Interviewer: The target is bacterial sporulation initiation phosphotransferase F, with this sequence: MEAKQSFSTSDVARYCHVTADTIRKWAEAGRLRVFKTPGGHRRIRREELLHFLKENDIPIHEDLENPGIKVLVVDDEKAIISVIRRYLESIKTPFQIEVATDGFDAGRLTASFRPSVVFLDLRLPGIDGFEVCRRIKHHPLTESTQVIAMTGYYQGETAERVLEYGASLLIAKPFTTDDLKNALEKAGIKVD

The starting design is a 64-residue minibinder: MKYEFATMVILSKNATEEQIQKIRRVLLKRFGLKANGDNGEYRLTEKKQPNGSTELLVERKIKQ

Where do the two meet?

Designer: The binder's first strand pairs with a target strand through backbone hydrogen bonds to L170 and A172. Its first helix lies against target Y154 and the helix carrying G156, E160 and L163, while its third strand reaches target D179, N182 and K186. All structures and binding outcomes here are computed rather than measured.

Interviewer: The first round is I10Y. Binder I10, in the first strand, makes backbone bonds to target L170 and A172 and rests against I171 and D179. What happens?

Designer: Predicted affinity is far lower, and the binder cannot be placed reliably. Tyrosine is probably too bulky for this spot and disturbs the strand pairing. The starting design remains the parent, the design that receives the next mutation.

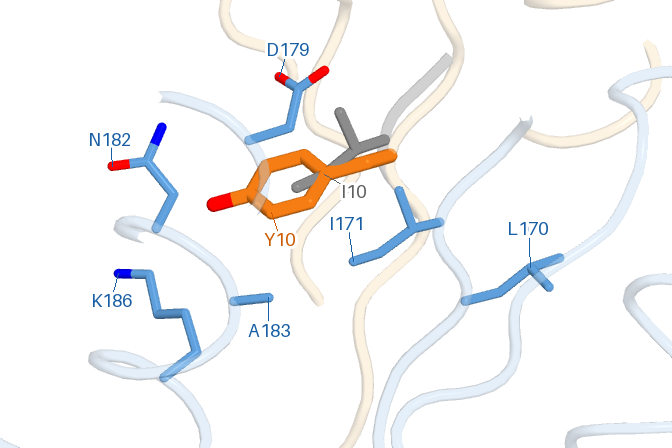
I10Y is shown with the old side chain gray, the new one orange, and target residues, including I171 and D179, blue. These views use one predicted model apiece and draw its polar contacts as dashes; some don't hold up in repeat predictions, and the text doesn't count them.

Interviewer: In the third strand, binder E55 hydrogen-bonds to target N182. What does E55Q do?

Designer: It is predicted to improve binding and becomes the parent. Q55 only grazes N182, so the contacts don't explain the gain.

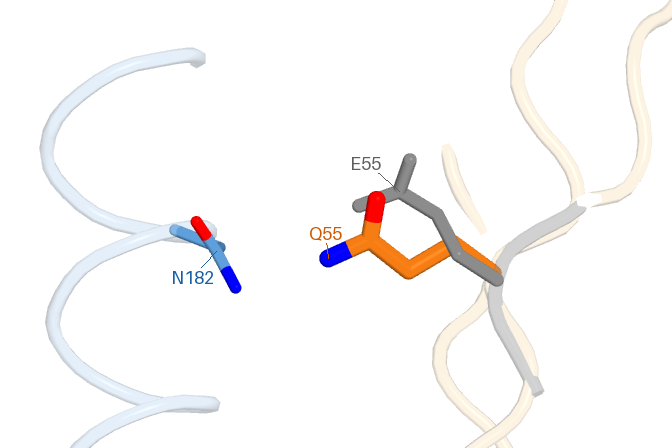
E55Q is shown beside target N182.

Interviewer: First-strand M8 lies against target L169 and K186, with a backbone bond to L170. How does M8L fare?

Designer: It ranks higher and is kept. L8 holds those contacts and adds a backbone bond to target S168. Binder T7 trades its own S168 bond for contact with target L163, and binder I23 reaches A159. The strand may settle a little differently.

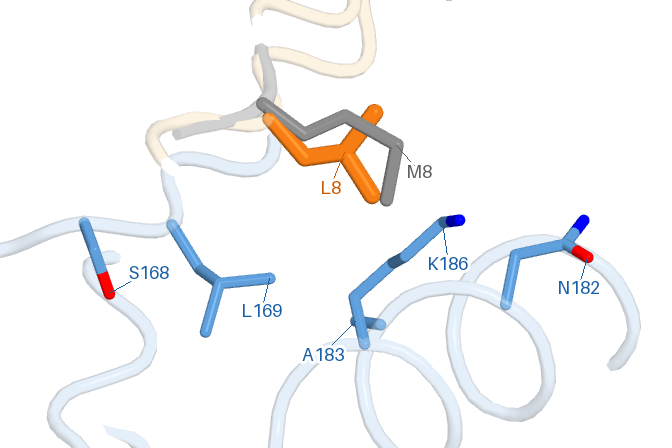
M8L is shown with target S168, L169 and K186.

Interviewer: Next comes L8A/Q19L/K29M. Besides shortening that leucine, it changes two helix residues: Q19, which touches target Y154, and K29, which brushes E160.

Designer: The combination is predicted to weaken binding greatly, so the parent stays. A8 keeps target L169 and L170 but loses S168 and K186, L19 still meets Y154, and M29 has no lasting contact. Binder I23 also leaves target A159. This round cannot separate the effects of the three mutations.

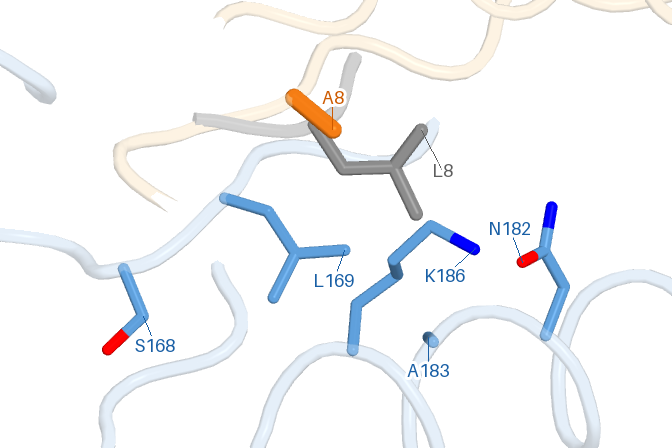
L8A is shown with target S168, L169 and K186.

Interviewer: What about L57V, where the third-strand leucine leans on target K186?

Designer: Predicted affinity is lower, and leucine stays. Valine hardly reaches K186, which suggests that the longer side chain is needed to cover the lysine's hydrocarbon stem.

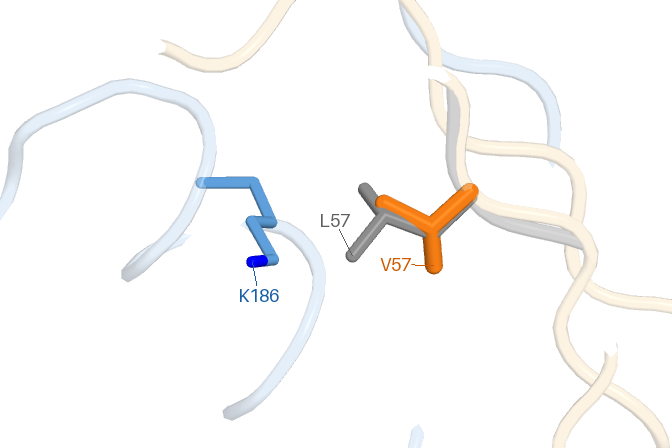
L57V is shown beside target K186.

Interviewer: Now S12P/N14Q/R30H. In a binder loop, S12 hydrogen-bonds to target Y154 and touches P174, while N14 skims both. In the helix, R30 contacts target L163 and bonds to its backbone.

Designer: Together they are predicted to strengthen binding, and all three enter the parent. P12 nestles against target Y154, A172 and P174, Q14 stays peripheral, H30 still touches L163, and binder V26 gains A159. Nonpolar packing and a stiffer loop may outweigh the lost hydrogen bonds, though no single mutation can be credited.

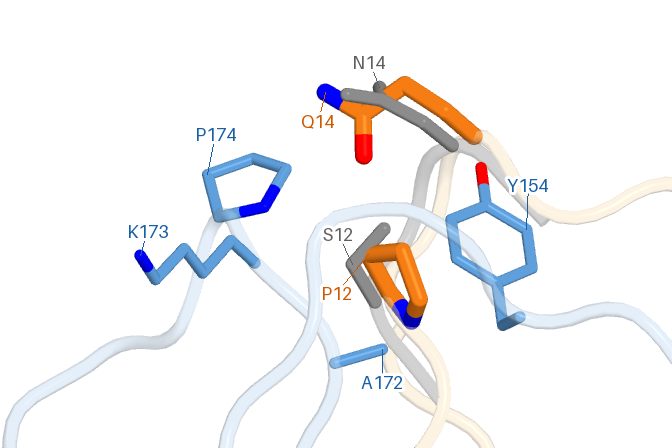
S12P/N14Q is shown with target Y154, A172 and P174.

Interviewer: Third-strand S53 hydrogen-bonds to target D179. What comes of S53K?

Designer: It ranks far lower and is dropped. Lysine forms a salt bridge with D179 and bonds to the backbone of target P174, but binder P12 loses P174 and binder N51 loses its bond to target T176. Accommodating the long side chain seems to cost more than the charge pair returns.

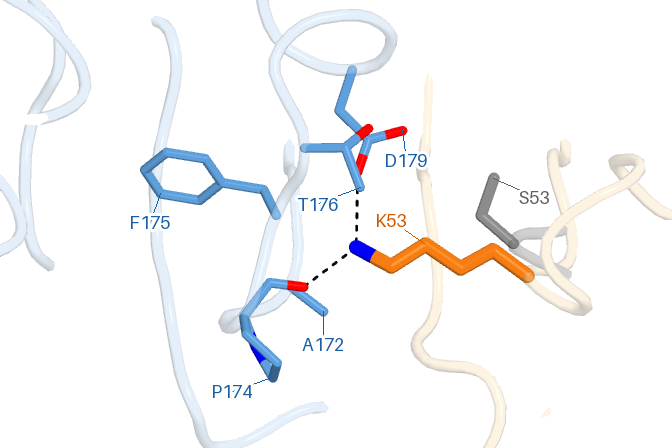
S53K is shown with target P174, T176 and D179.

Interviewer: And V26M/L27A/Q55Y? In the helix, V26 sits against target G156, A159 and E160, and L27 lightly touches L163. Binder Q55 grazes target N182.

Designer: This is predicted to impair binding severely, and the parent is unchanged. No dependable binding arrangement emerges, so there are no new contacts to read. Methionine might crowd the target helix, or alanine might loosen the binder's fold, but tyrosine could also be responsible.

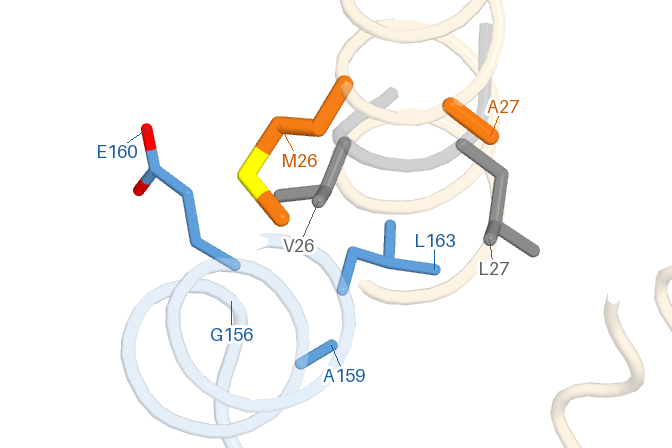
V26M/L27A is shown with target G156, A159, E160 and L163.

Interviewer: Q55E returns that glutamine at the edge of target N182 to glutamate. What is the effect?

Designer: Predicted affinity is about the same, so Q55 stays. The hydrogen bond to N182 comes back without evident benefit. Glutamine's earlier advantage may depend on the surrounding sequence.

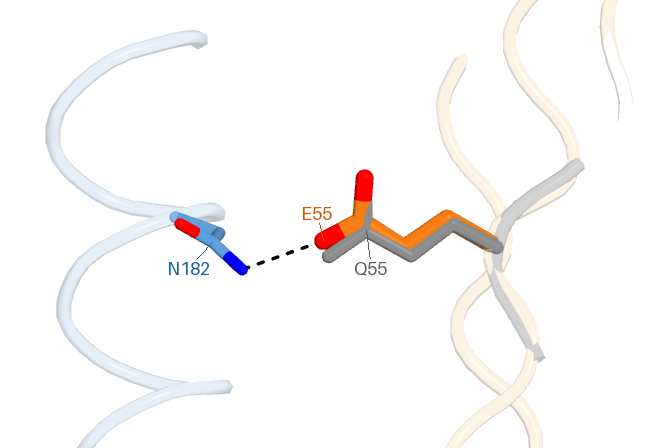
Q55E is shown beside target N182.

Interviewer: Binder A35 is in a loop with no consistent target contact. How does A35D do?

Designer: It ranks about level with the parent and is not kept. Aspartate makes no steady contact either, so its charge is probably too distant to matter.

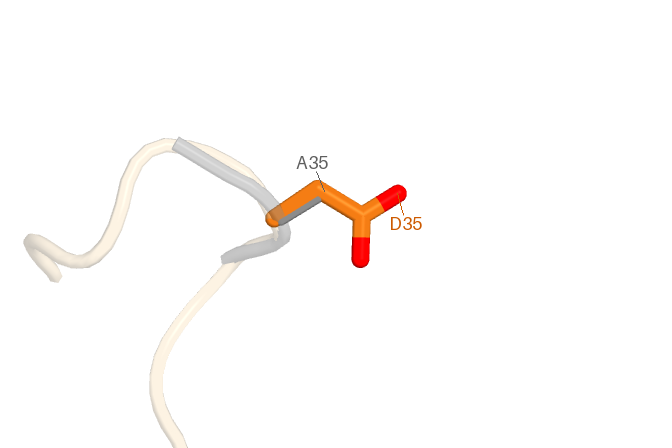
A35D is shown with no target residue near enough to draw.

Interviewer: Then F5W/Q14M/A15F. First-strand F5 covers target S168, L169 and K186. In the loop, Q14 skims target Y154 and P174, and A15 touches Y154.

Designer: Predicted affinity is much lower, and none is carried forward. W5 adds a bond to the backbone of target K186, M14 meets P174, and F15 reaches A172 as well as Y154. However, binder P12 and Q19 both lose Y154, and I23 loses A159. The larger side chains may displace existing packing, though their separate roles are unclear.

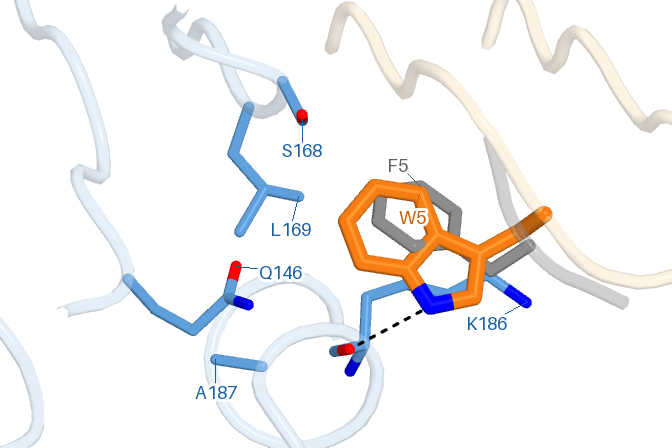
F5W is shown with target S168, L169 and K186.

Interviewer: In the binder helix, I23 contacts target Y154, Q155 and A159. What does I23V change?

Designer: Predicted binding is essentially unchanged, and isoleucine stays. Valine only brushes those residues and G156, so close packing from this position appears dispensable.

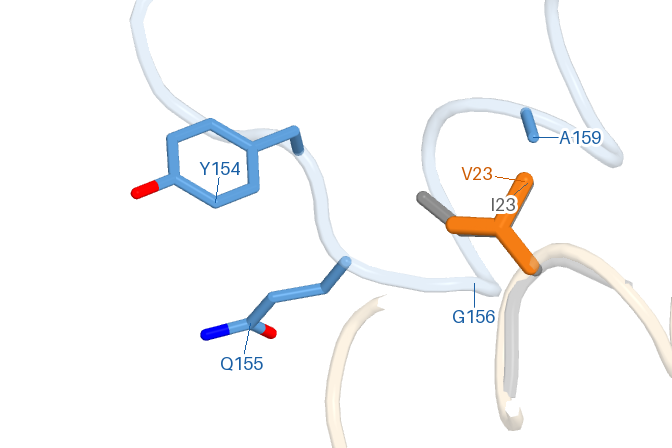
I23V is shown with target Y154, Q155, G156 and A159.

Interviewer: F5E replaces the ring lying over target S168, L169 and K186 with an acid. How does it rank?

Designer: Far lower, so F5 remains. Glutamate keeps only K186. An opposite charge near that lysine apparently cannot replace the ring's broad nonpolar contact.

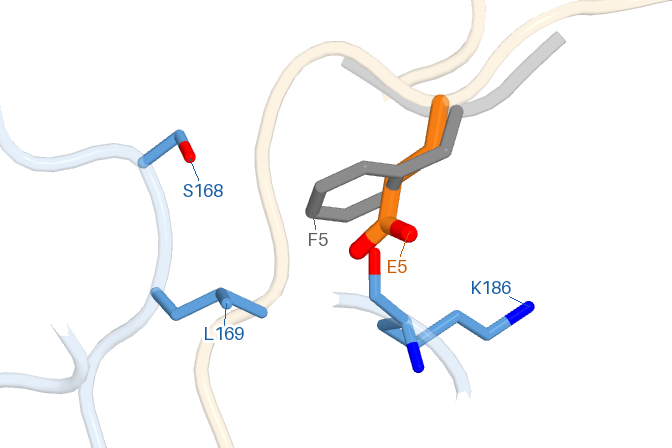
F5E is shown with target S168, L169 and K186.

Interviewer: Binder L8 has backbone bonds to target S168 and L170 and touches L169 and K186. What about going back with L8M?

Designer: Predicted affinity holds roughly steady, and the parent keeps leucine. Methionine now makes the same backbone bonds and also touches target N182. Leucine's earlier edge may have involved the S168 bond, which in this parent forms with either residue.

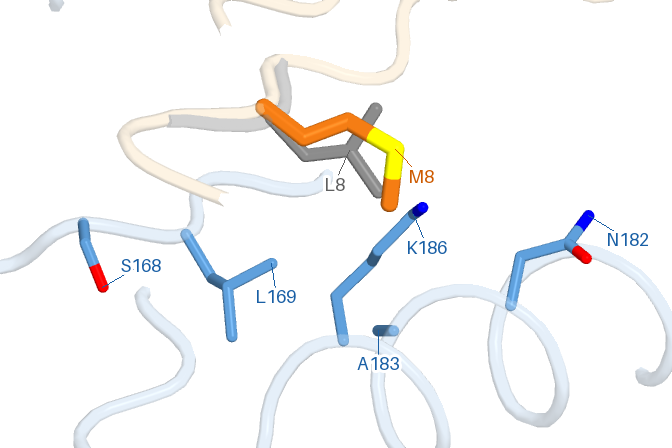
L8M is shown with target S168, L169, N182 and K186.

Interviewer: And L8A alone, starting from those same leucine contacts?

Designer: It ranks about the same, and L8 stays. Alanine keeps target L169 and the L170 backbone bond but loses S168 and K186, and binder F5 loses L169. Neighbors may compensate, as binder T7 bonds to target S168 and I10 reaches N182 and A183. This points toward Q19L or K29M in the earlier triple mutation, although the parent was different then.

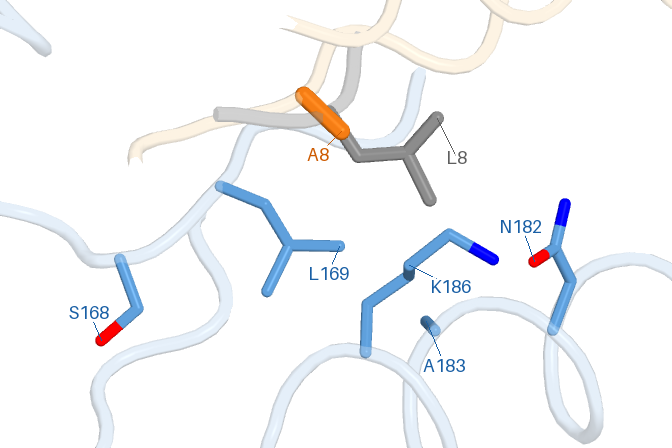
L8A is shown with target S168, L169, N182 and A183.

Interviewer: F5Y adds a hydroxyl to the ring on target S168, L169 and K186. What follows?

Designer: It is predicted to weaken binding and is not adopted. Tyrosine retains those contacts and hydrogen-bonds to S168, while binder I23 loses target Y154. The new bond may not repay the cost of taking the hydroxyl out of water.

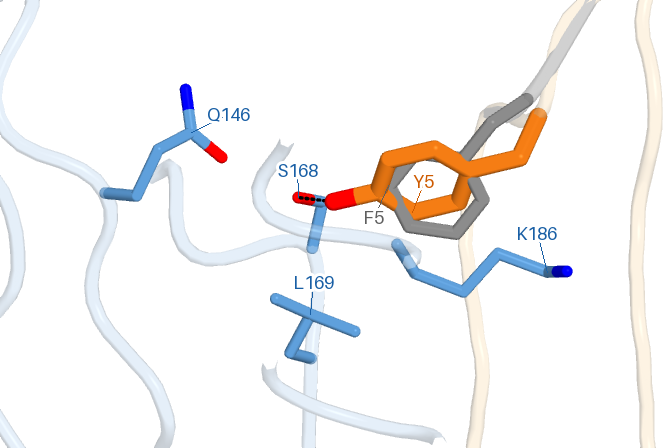
F5Y is shown with target S168, L169 and K186.

Interviewer: Which design comes out best overall?

Designer: The one carrying M8L/S12P/N14Q/R30H/E55Q, which ranks far higher than the start and has a confidently modelled interface: MKYEFATLVILPKQATEEQIQKIRRVLLKHFGLKANGDNGEYRLTEKKQPNGSTQLLVERKIKQ

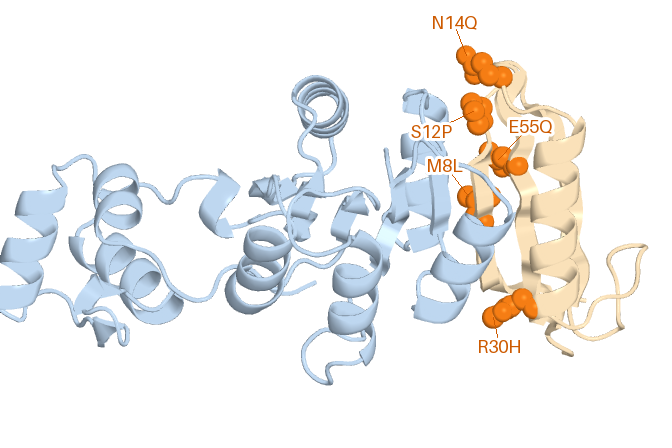
The whole complex is shown with the target pale blue, the binder pale orange, and side chains that differ from the start as orange spheres.

Interviewer: So what does this target want from a binder?

Designer: The predictions favor a strand paired with target S168, L170 and A172. Along it, they prefer phenylalanine at binder position 5 to tyrosine or glutamate, and isoleucine at 10 to tyrosine. Position 8 bonds through its backbone and, in the best design, accepts leucine, methionine or alanine.

On one flank, they favor a small hydrogen-bonding serine at 53 facing target D179, with binder N51 on T176, and leucine at 57 reaching K186. On the other, binder L11, P12, A15 and Q19 gather around target Y154, while V26 and H30 meet the target helix. P12, Q14 and H30 are supported only as a set. Binder position 23 tolerates valine, 35 aspartate and 55 glutamate.

They argue against shortening L57, adding polarity at position 5, and adding bulk that displaces neighboring contacts, even when it brings a new hydrogen bond or salt bridge.